Side-chain choices in a minibinder against a deazaflavin-dependent oxidoreductase

The surface this binder covers combines a helix rich in nonpolar side chains, a positively charged loop, a few strands, and a patch of tryptophans and phenylalanine flanked by charged residues. It belongs to a nitroreductase family deazaflavin-dependent oxidoreductase from Actinomycetota. The binder has 88 residues and meets it with three helices.

Target sequence: MGTTTAKRPWVPPRWFKRAAWRIHRWIYRVSDGRRGLKRPSAGKSGLLRLRAIGRRSGEERAVILAYFEDGDRYVTLAMNGWDDPAPQWWLNLCAQPDVVVDTVDGPRLVHGRAAEGDERQRLWAALGAHEGWGAGIDRFAALRSRETPVVVLEPRAE

Starting binder sequence: NEEERRAFLKEFTGFATGFISHNRNEVKERKRRGNKDDANLILNQELGIKEAKKVAKLYAKADKSGSEKDFDEFVEELYFFFWFFYGR

Co-folded model of the target and the binder:
Amino acid sequence: MGTTTAKRPWVPPRWFKRAAWRIHRWIYRVSDGRRGLKRPSAGKSGLLRLRAIGRRSGEERAVILAYFEDGDRYVTLAMNGWDDPAPQWWLNLCAQPDVVVDTVDGPRLVHGRAAEGDERQRLWAALGAHEGWGAGIDRFAALRSRETPVVVLEPRAE
Amino acid sequence: NEEERRAFLKEFTGFATGFISHNRNEVKERKRRGNKDDANLILNQELGIKEAKKVAKLYAKADKSGSEKDFDEFVEELYFFFWFFYGR
């Protein structure tokens, strides 16, 4: 029988990936990279661009992530569209945690880390309260064979 | 820039239509098989279909109005959709 449905909830065909990449590239080009960033508001996530460094290539690998604020920190999930493998940006961030993010307020130097213990629990609950996320976040996470990291991006001076 | 806009419209419409059709077909097949382990997968796919429709409506609104504000709303929802349901 196998349990393929429980561990691989959805794997997009390659043409989805190519189309999504072309759509992103077009938006980036016509907007000079400014579109796709959004300030978070009460109960609604924002969007930031994480300028991760490729752990093998050494090249910048930017990705746009949904996030919310916890004080002066930015918080997101390393969940790869709820697919089981860790997202590449998280693996890159683990290898080089001191990076730049772009928000609507400009670039910011940050240090990335996983939240643990009580901090993780609190941030997971806060994430579950966000519009569009909350009804399914626990159920989505249950589809993965590993714990979904809650990623904290802490501002740093240098 | 009309040629680029038409190319984008075609690419995006194909993407949205394909995403919705693919996931509807998979949900239909999973419901037919009746495997209870698929309950969360079906939920994920149905929510993805709903979000893809929302993104498509925002695009249509932006295309009709031509306003930067409406286009920004479309782009914001599209990138949330990419992050939440597509992954990278």

All structures and outcomes here come from computation, and none was measured in an experiment. Each mutant is made from, and compared with, the reference: the best design so far, initially the starting binder. Mutations always refer to binder residues.

1. Binder F8, in helix 1, rests on target I23, W26 and I27. Would you expect F8->W to help the binder engage the target? Prediction: No, engagement seems unaffected. Tryptophan keeps target I23 and W26 but loses I27, while binder F12 picks up I23. Either aromatic appears to serve, and the reference stays.

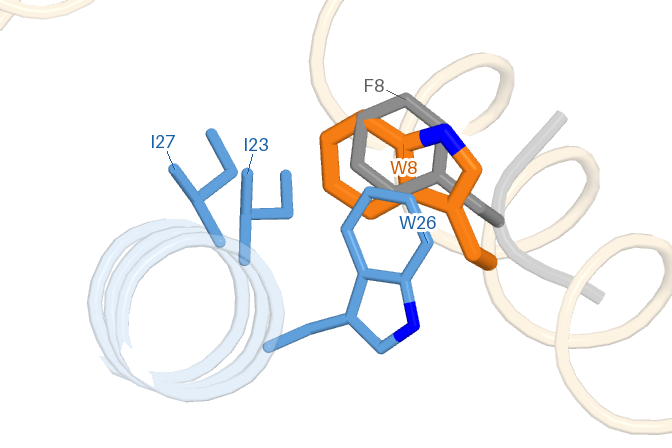
F8->W beside target I23, W26 and I27, with the old side chain gray, the new one orange and target residues blue. Throughout, dashed lines are the polar contacts of just the one model drawn; the discussion ignores those that don't recur across predictions.

2. Binder G18, in helix 1, grazes target W15 and F16, while D72, in helix 3, forms a salt bridge with target R35. Is binding lower or higher after G18->L/D72->L? Prediction: Much lower, and the pair is dropped. The mutant has no reliable modelled placement on the target. Crowding at 18 or loss of charge at 72 could be responsible, but this pair cannot separate them.

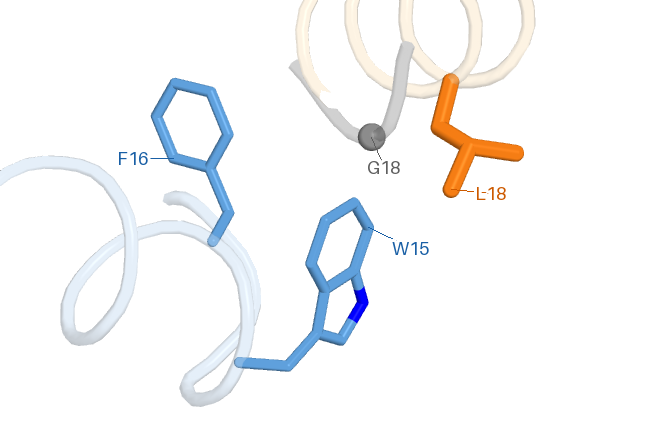
G18->L with target W15 and F16.

3. Binder L43, in helix 2, lies against target R139, and F85, in helix 3, only brushes target W10 and G81. If the binder carried L43->F/F85->V, would binding get stronger? Prediction: No, it would stay about the same. F43 adds target G136, and V85 meets target F16 and W82, but binder N23 loses its hydrogen bond to target W10. These changes may offset each other, and neither mutation is kept.

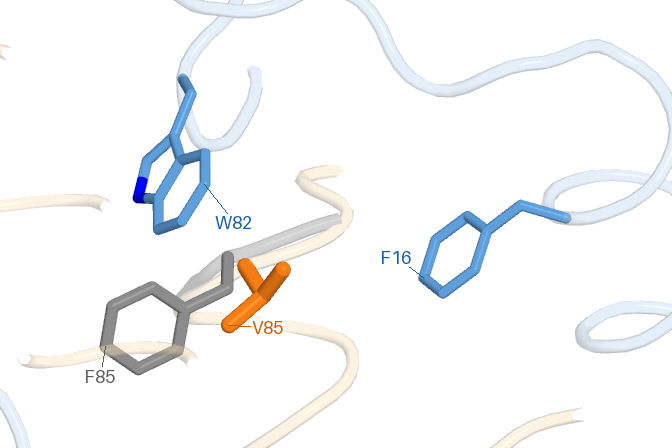
F85->V with target F16 and W82.

4. Binder N40, in helix 2, leans on target R139. Is it true that N40->S would leave binding unaffected? Prediction: Yes, essentially unaffected. Serine makes only glancing contact with target L143, which suggests that the asparagine's packing contributes little in this reference. N40 stays.

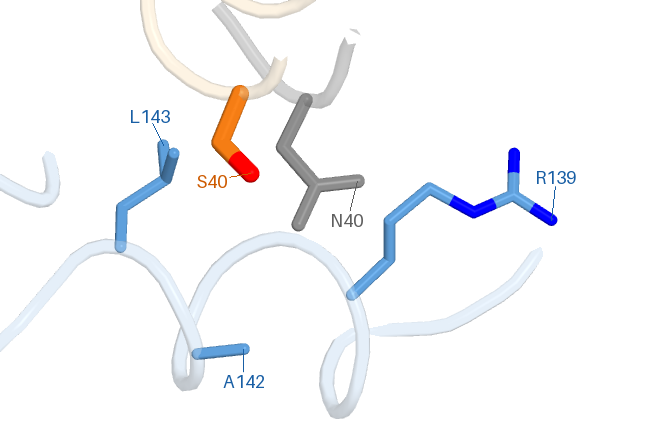
N40->S with target R139, A142 and L143.

5. Binder D72 pairs its negative charge with R35 in a target loop. Could D72->Y alone cost the binder some of its grip? Prediction: Yes, the grip loosens greatly, and D72 is retained. No dependable bound arrangement emerges, so there are no new contacts to inspect. A bulky, uncharged ring is plausibly a poor substitute for an acid beside this arginine.

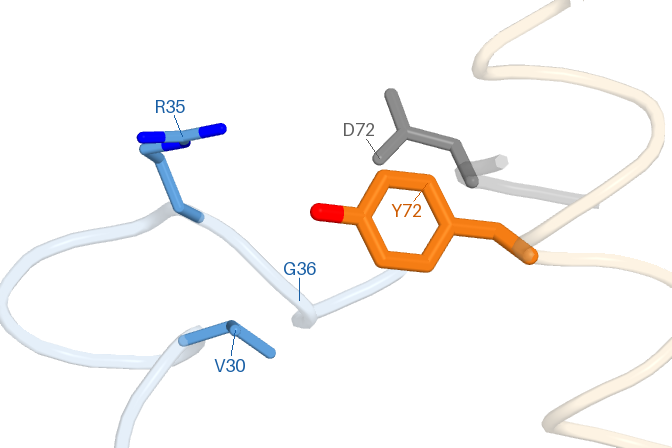
D72->Y with target V30, R35 and G36.

6. Binder F85 is just within reach of target W10 and G81. Would you expect F85->Y to help engagement? Prediction: No, engagement seems unchanged. Tyrosine touches the same residues just as lightly, and its hydroxyl apparently finds no partner on the target. The reference stands.

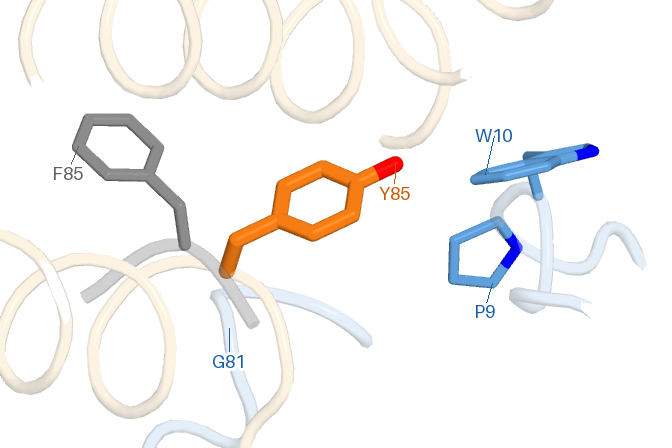
F85->Y with target P9, W10 and G81.

7. Binder D38, in helix 2, has no lasting contact with the target. Is binding lower or higher after D38->S? Prediction: Neither; essentially the same. Serine makes no lasting contact either, so the position probably lies outside the working interface. The mutation is not kept.

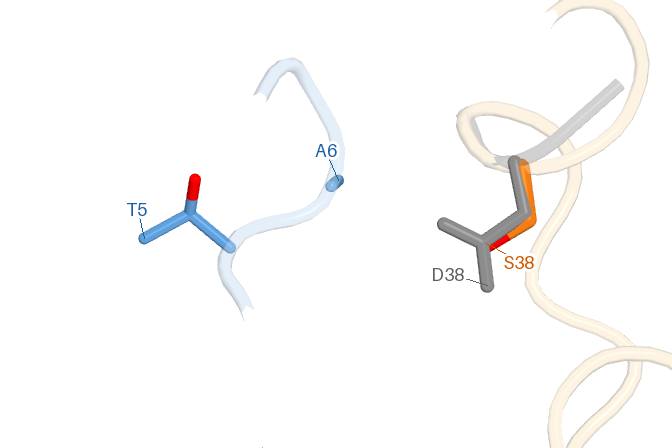
D38->S with target T5 and A6.

8. Binder N44, in helix 2, sits against target F140. If the binder carried N44->K, would binding get stronger? Prediction: Yes, much stronger, and this mutant becomes the reference. Lysine lies along target W82, F140 and L143, hydrogen-bonds to the G81 backbone and forms a salt bridge with D83. Its long hydrocarbon stem probably suits the nonpolar patch while delivering an amine to polar partners. Nearby, binder A39 and N40 gain hydrogen bonds with target R139, although binder N23 loses target W10.

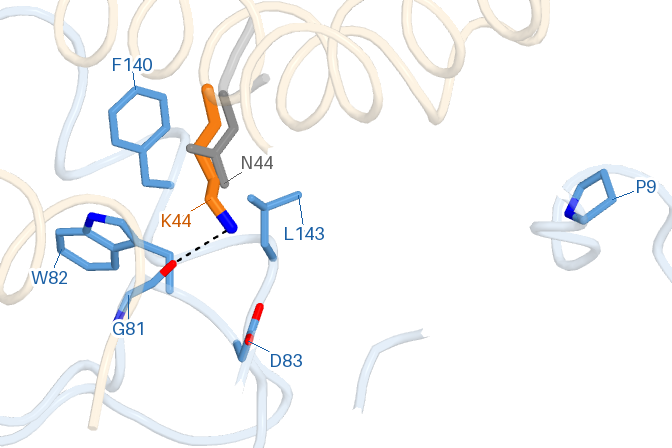
N44->K with target P9, G81, W82, D83, F140 and L143.

9. Binder N40 now hydrogen-bonds to both the backbone and side chain of target R139, and touches L143. Is it true that N40->Y would leave binding unaffected? Prediction: No, binding would drop sharply, so N40 stays. Tyrosine contacts target R139, A142 and L143 but makes neither hydrogen bond. Bonds from binder A39, H22 and W83 to the target also disappear. Since serine was tolerated in the earlier reference, the ring's bulk may be disturbing the fit.

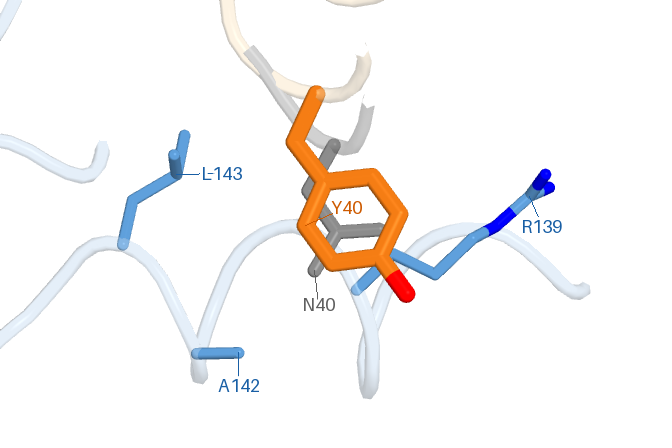
N40->Y with target R139, A142 and L143.

10. In helix 1, binder F8 covers target I23 and W26, and binder F15 covers target F16, A20 and I23. Could F8->M/F15->W cost some grip? Prediction: No, the grip stays as before. Both replacements keep those partners, and M8 adds target R22. This helix face seems to accept various large nonpolar side chains. The reference is unchanged.

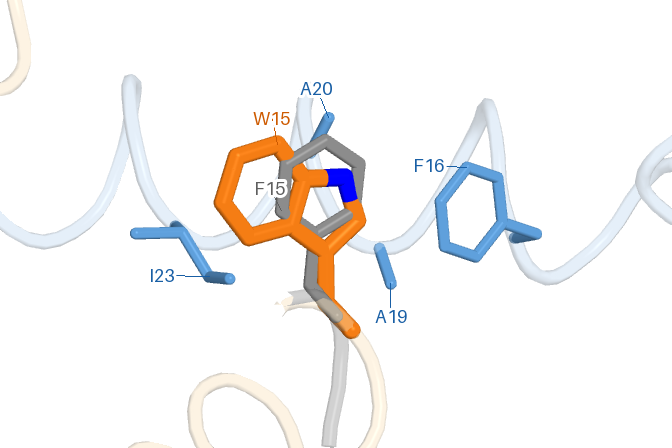
F15->W with target F16, A19, A20 and I23.

11. Binder F80, in helix 3, contacts target W133. Would you expect F80->V to help engagement? Prediction: No, engagement seems unaffected, and F80 stays. Valine meets target L47 instead, while the binder's own L47 reaches target W133, perhaps compensating. Binder K44 loses its salt bridge to target D83, suggesting that the lysine's value does not rest on that bridge alone.

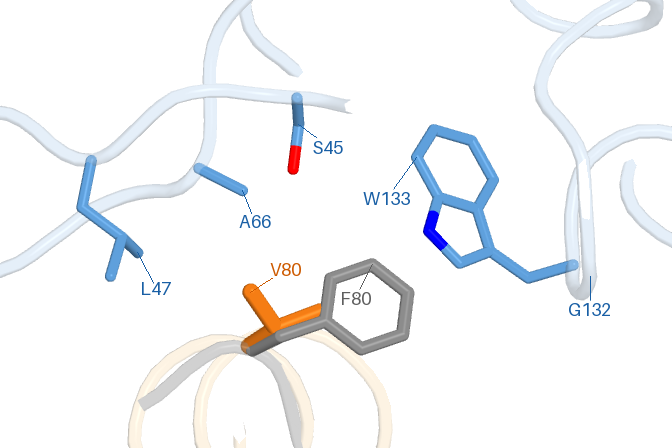
F80->V with target S45, L47, A66, G132 and W133.

12. Binder E76, in helix 3, touches target K38 and L47. Binder Y86, in the following loop, rests on target F16, K17 and A20 and hydrogen-bonds to the backbone of the first two. Is binding lower or higher after E76->S/Y86->F? Prediction: Higher, and both mutations enter the reference. S76 hydrogen-bonds to the backbone of target G36, F86 keeps only A20, and binder E68 gains a backbone hydrogen bond with target R35. The short serine may fit that target loop better, but neither mutation is tested alone, so the credit cannot be assigned.

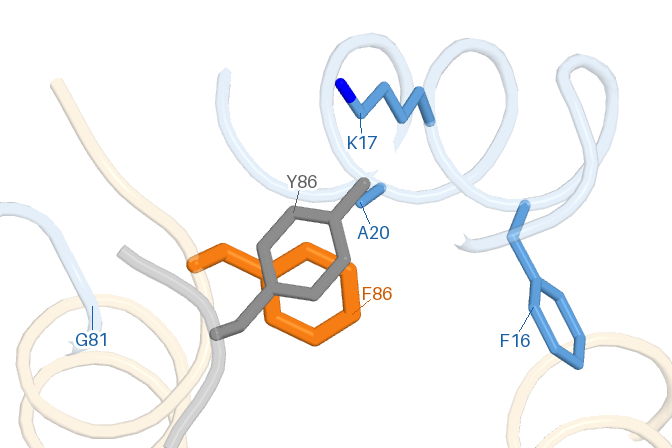
Y86->F with target F16, K17, A20 and G81.

13. Binder D72 still forms its salt bridge with target R35. If the binder carried D72->E, would binding get stronger? Prediction: No, it would stay about the same, and D72 remains. Glutamate touches R35 without the bridge. Losing that bridge therefore seems insufficient to explain the tyrosine result; keeping a negative charge nearby, or avoiding nonpolar bulk, may matter more.

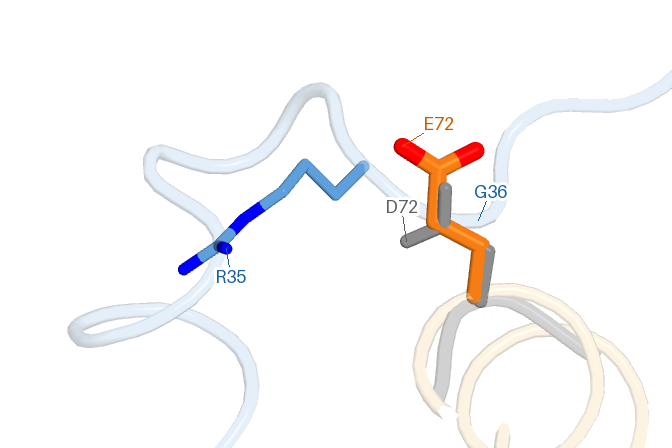
D72->E with target R35 and G36.

14. Binder F15 lies across target F16, A19, A20 and I23, and binder F80 meets target W133. Is it true that F15->W/F80->M would leave binding unaffected? Prediction: Yes, essentially unaffected. The new tryptophan keeps those partners and hydrogen-bonds to the backbone of target F16, while M80 shifts to target S45, G46 and L47. The contacts do not explain why the added bond brings no gain. Neither mutation is kept.

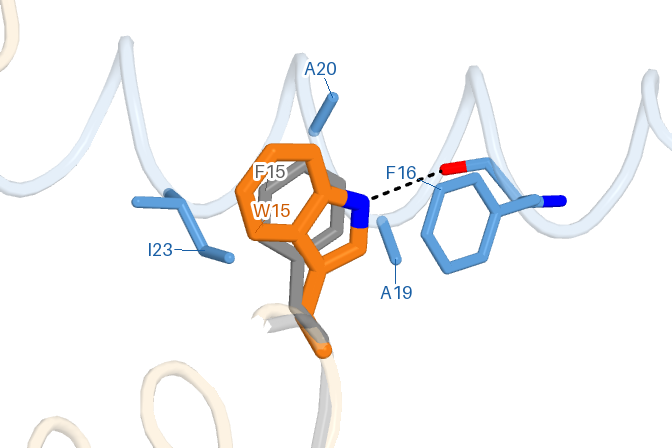
F15->W with target F16, A19, A20 and I23.

15. Binder E11, in helix 1, touches target I23 and forms a salt bridge with target R22. Could E11->R cost some grip? Prediction: No, the grip holds, and the reference stays. The new arginine sits near the like charge of R22, so the contacts alone would suggest a penalty. Flexible side chains and surrounding water may soften the repulsion.

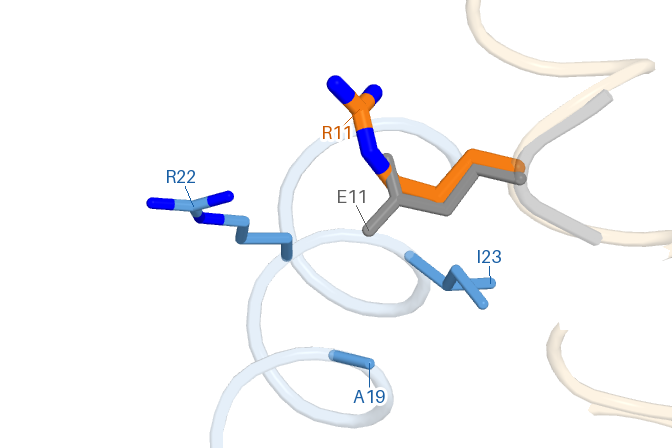
E11->R with target A19, R22 and I23.

The best design overall is mutant 12, which carries N44->K/E76->S/Y86->F. Its interface is modelled with confidence, and it is predicted to bind far better than the starting binder.

Final binder sequence: NEEERRAFLKEFTGFATGFISHNRNEVKERKRRGNKDDANLILKQELGIKEAKKVAKLYAKADKSGSEKDFDEFVSELYFFFWFFFGR

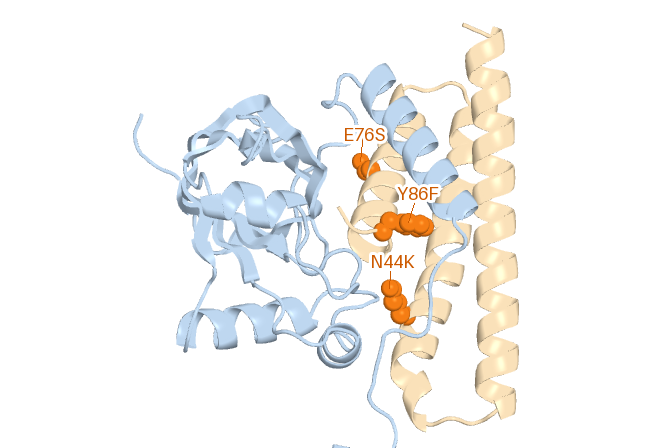
The whole final complex, with the target pale blue, the binder pale orange and side chains that differ from the start as orange spheres.

The predictions favor a broad nonpolar interface with well-placed polar groups. Binder positions 8 and 15 cover the target helix around I23 and accept more than one large hydrophobic side chain. Binder Y79, F82, W83 and F84 spread across that helix, the strands and the aromatic patch, although no mutant tests them.

The clearest preference is for lysine at binder position 44, long enough to cross target W82, F140 and L143 and reach the G81 backbone. The predictions also favor a small polar residue at 40 beside target R139, an acid at 72 beside target R35, and serine at 76 together with phenylalanine at 86. The changes tried at binder positions 11, 38, 43, 80 and 85 make little computed difference. What the predictions disfavor is tyrosine at 40 or 72, and leucines at 18 and 72 together.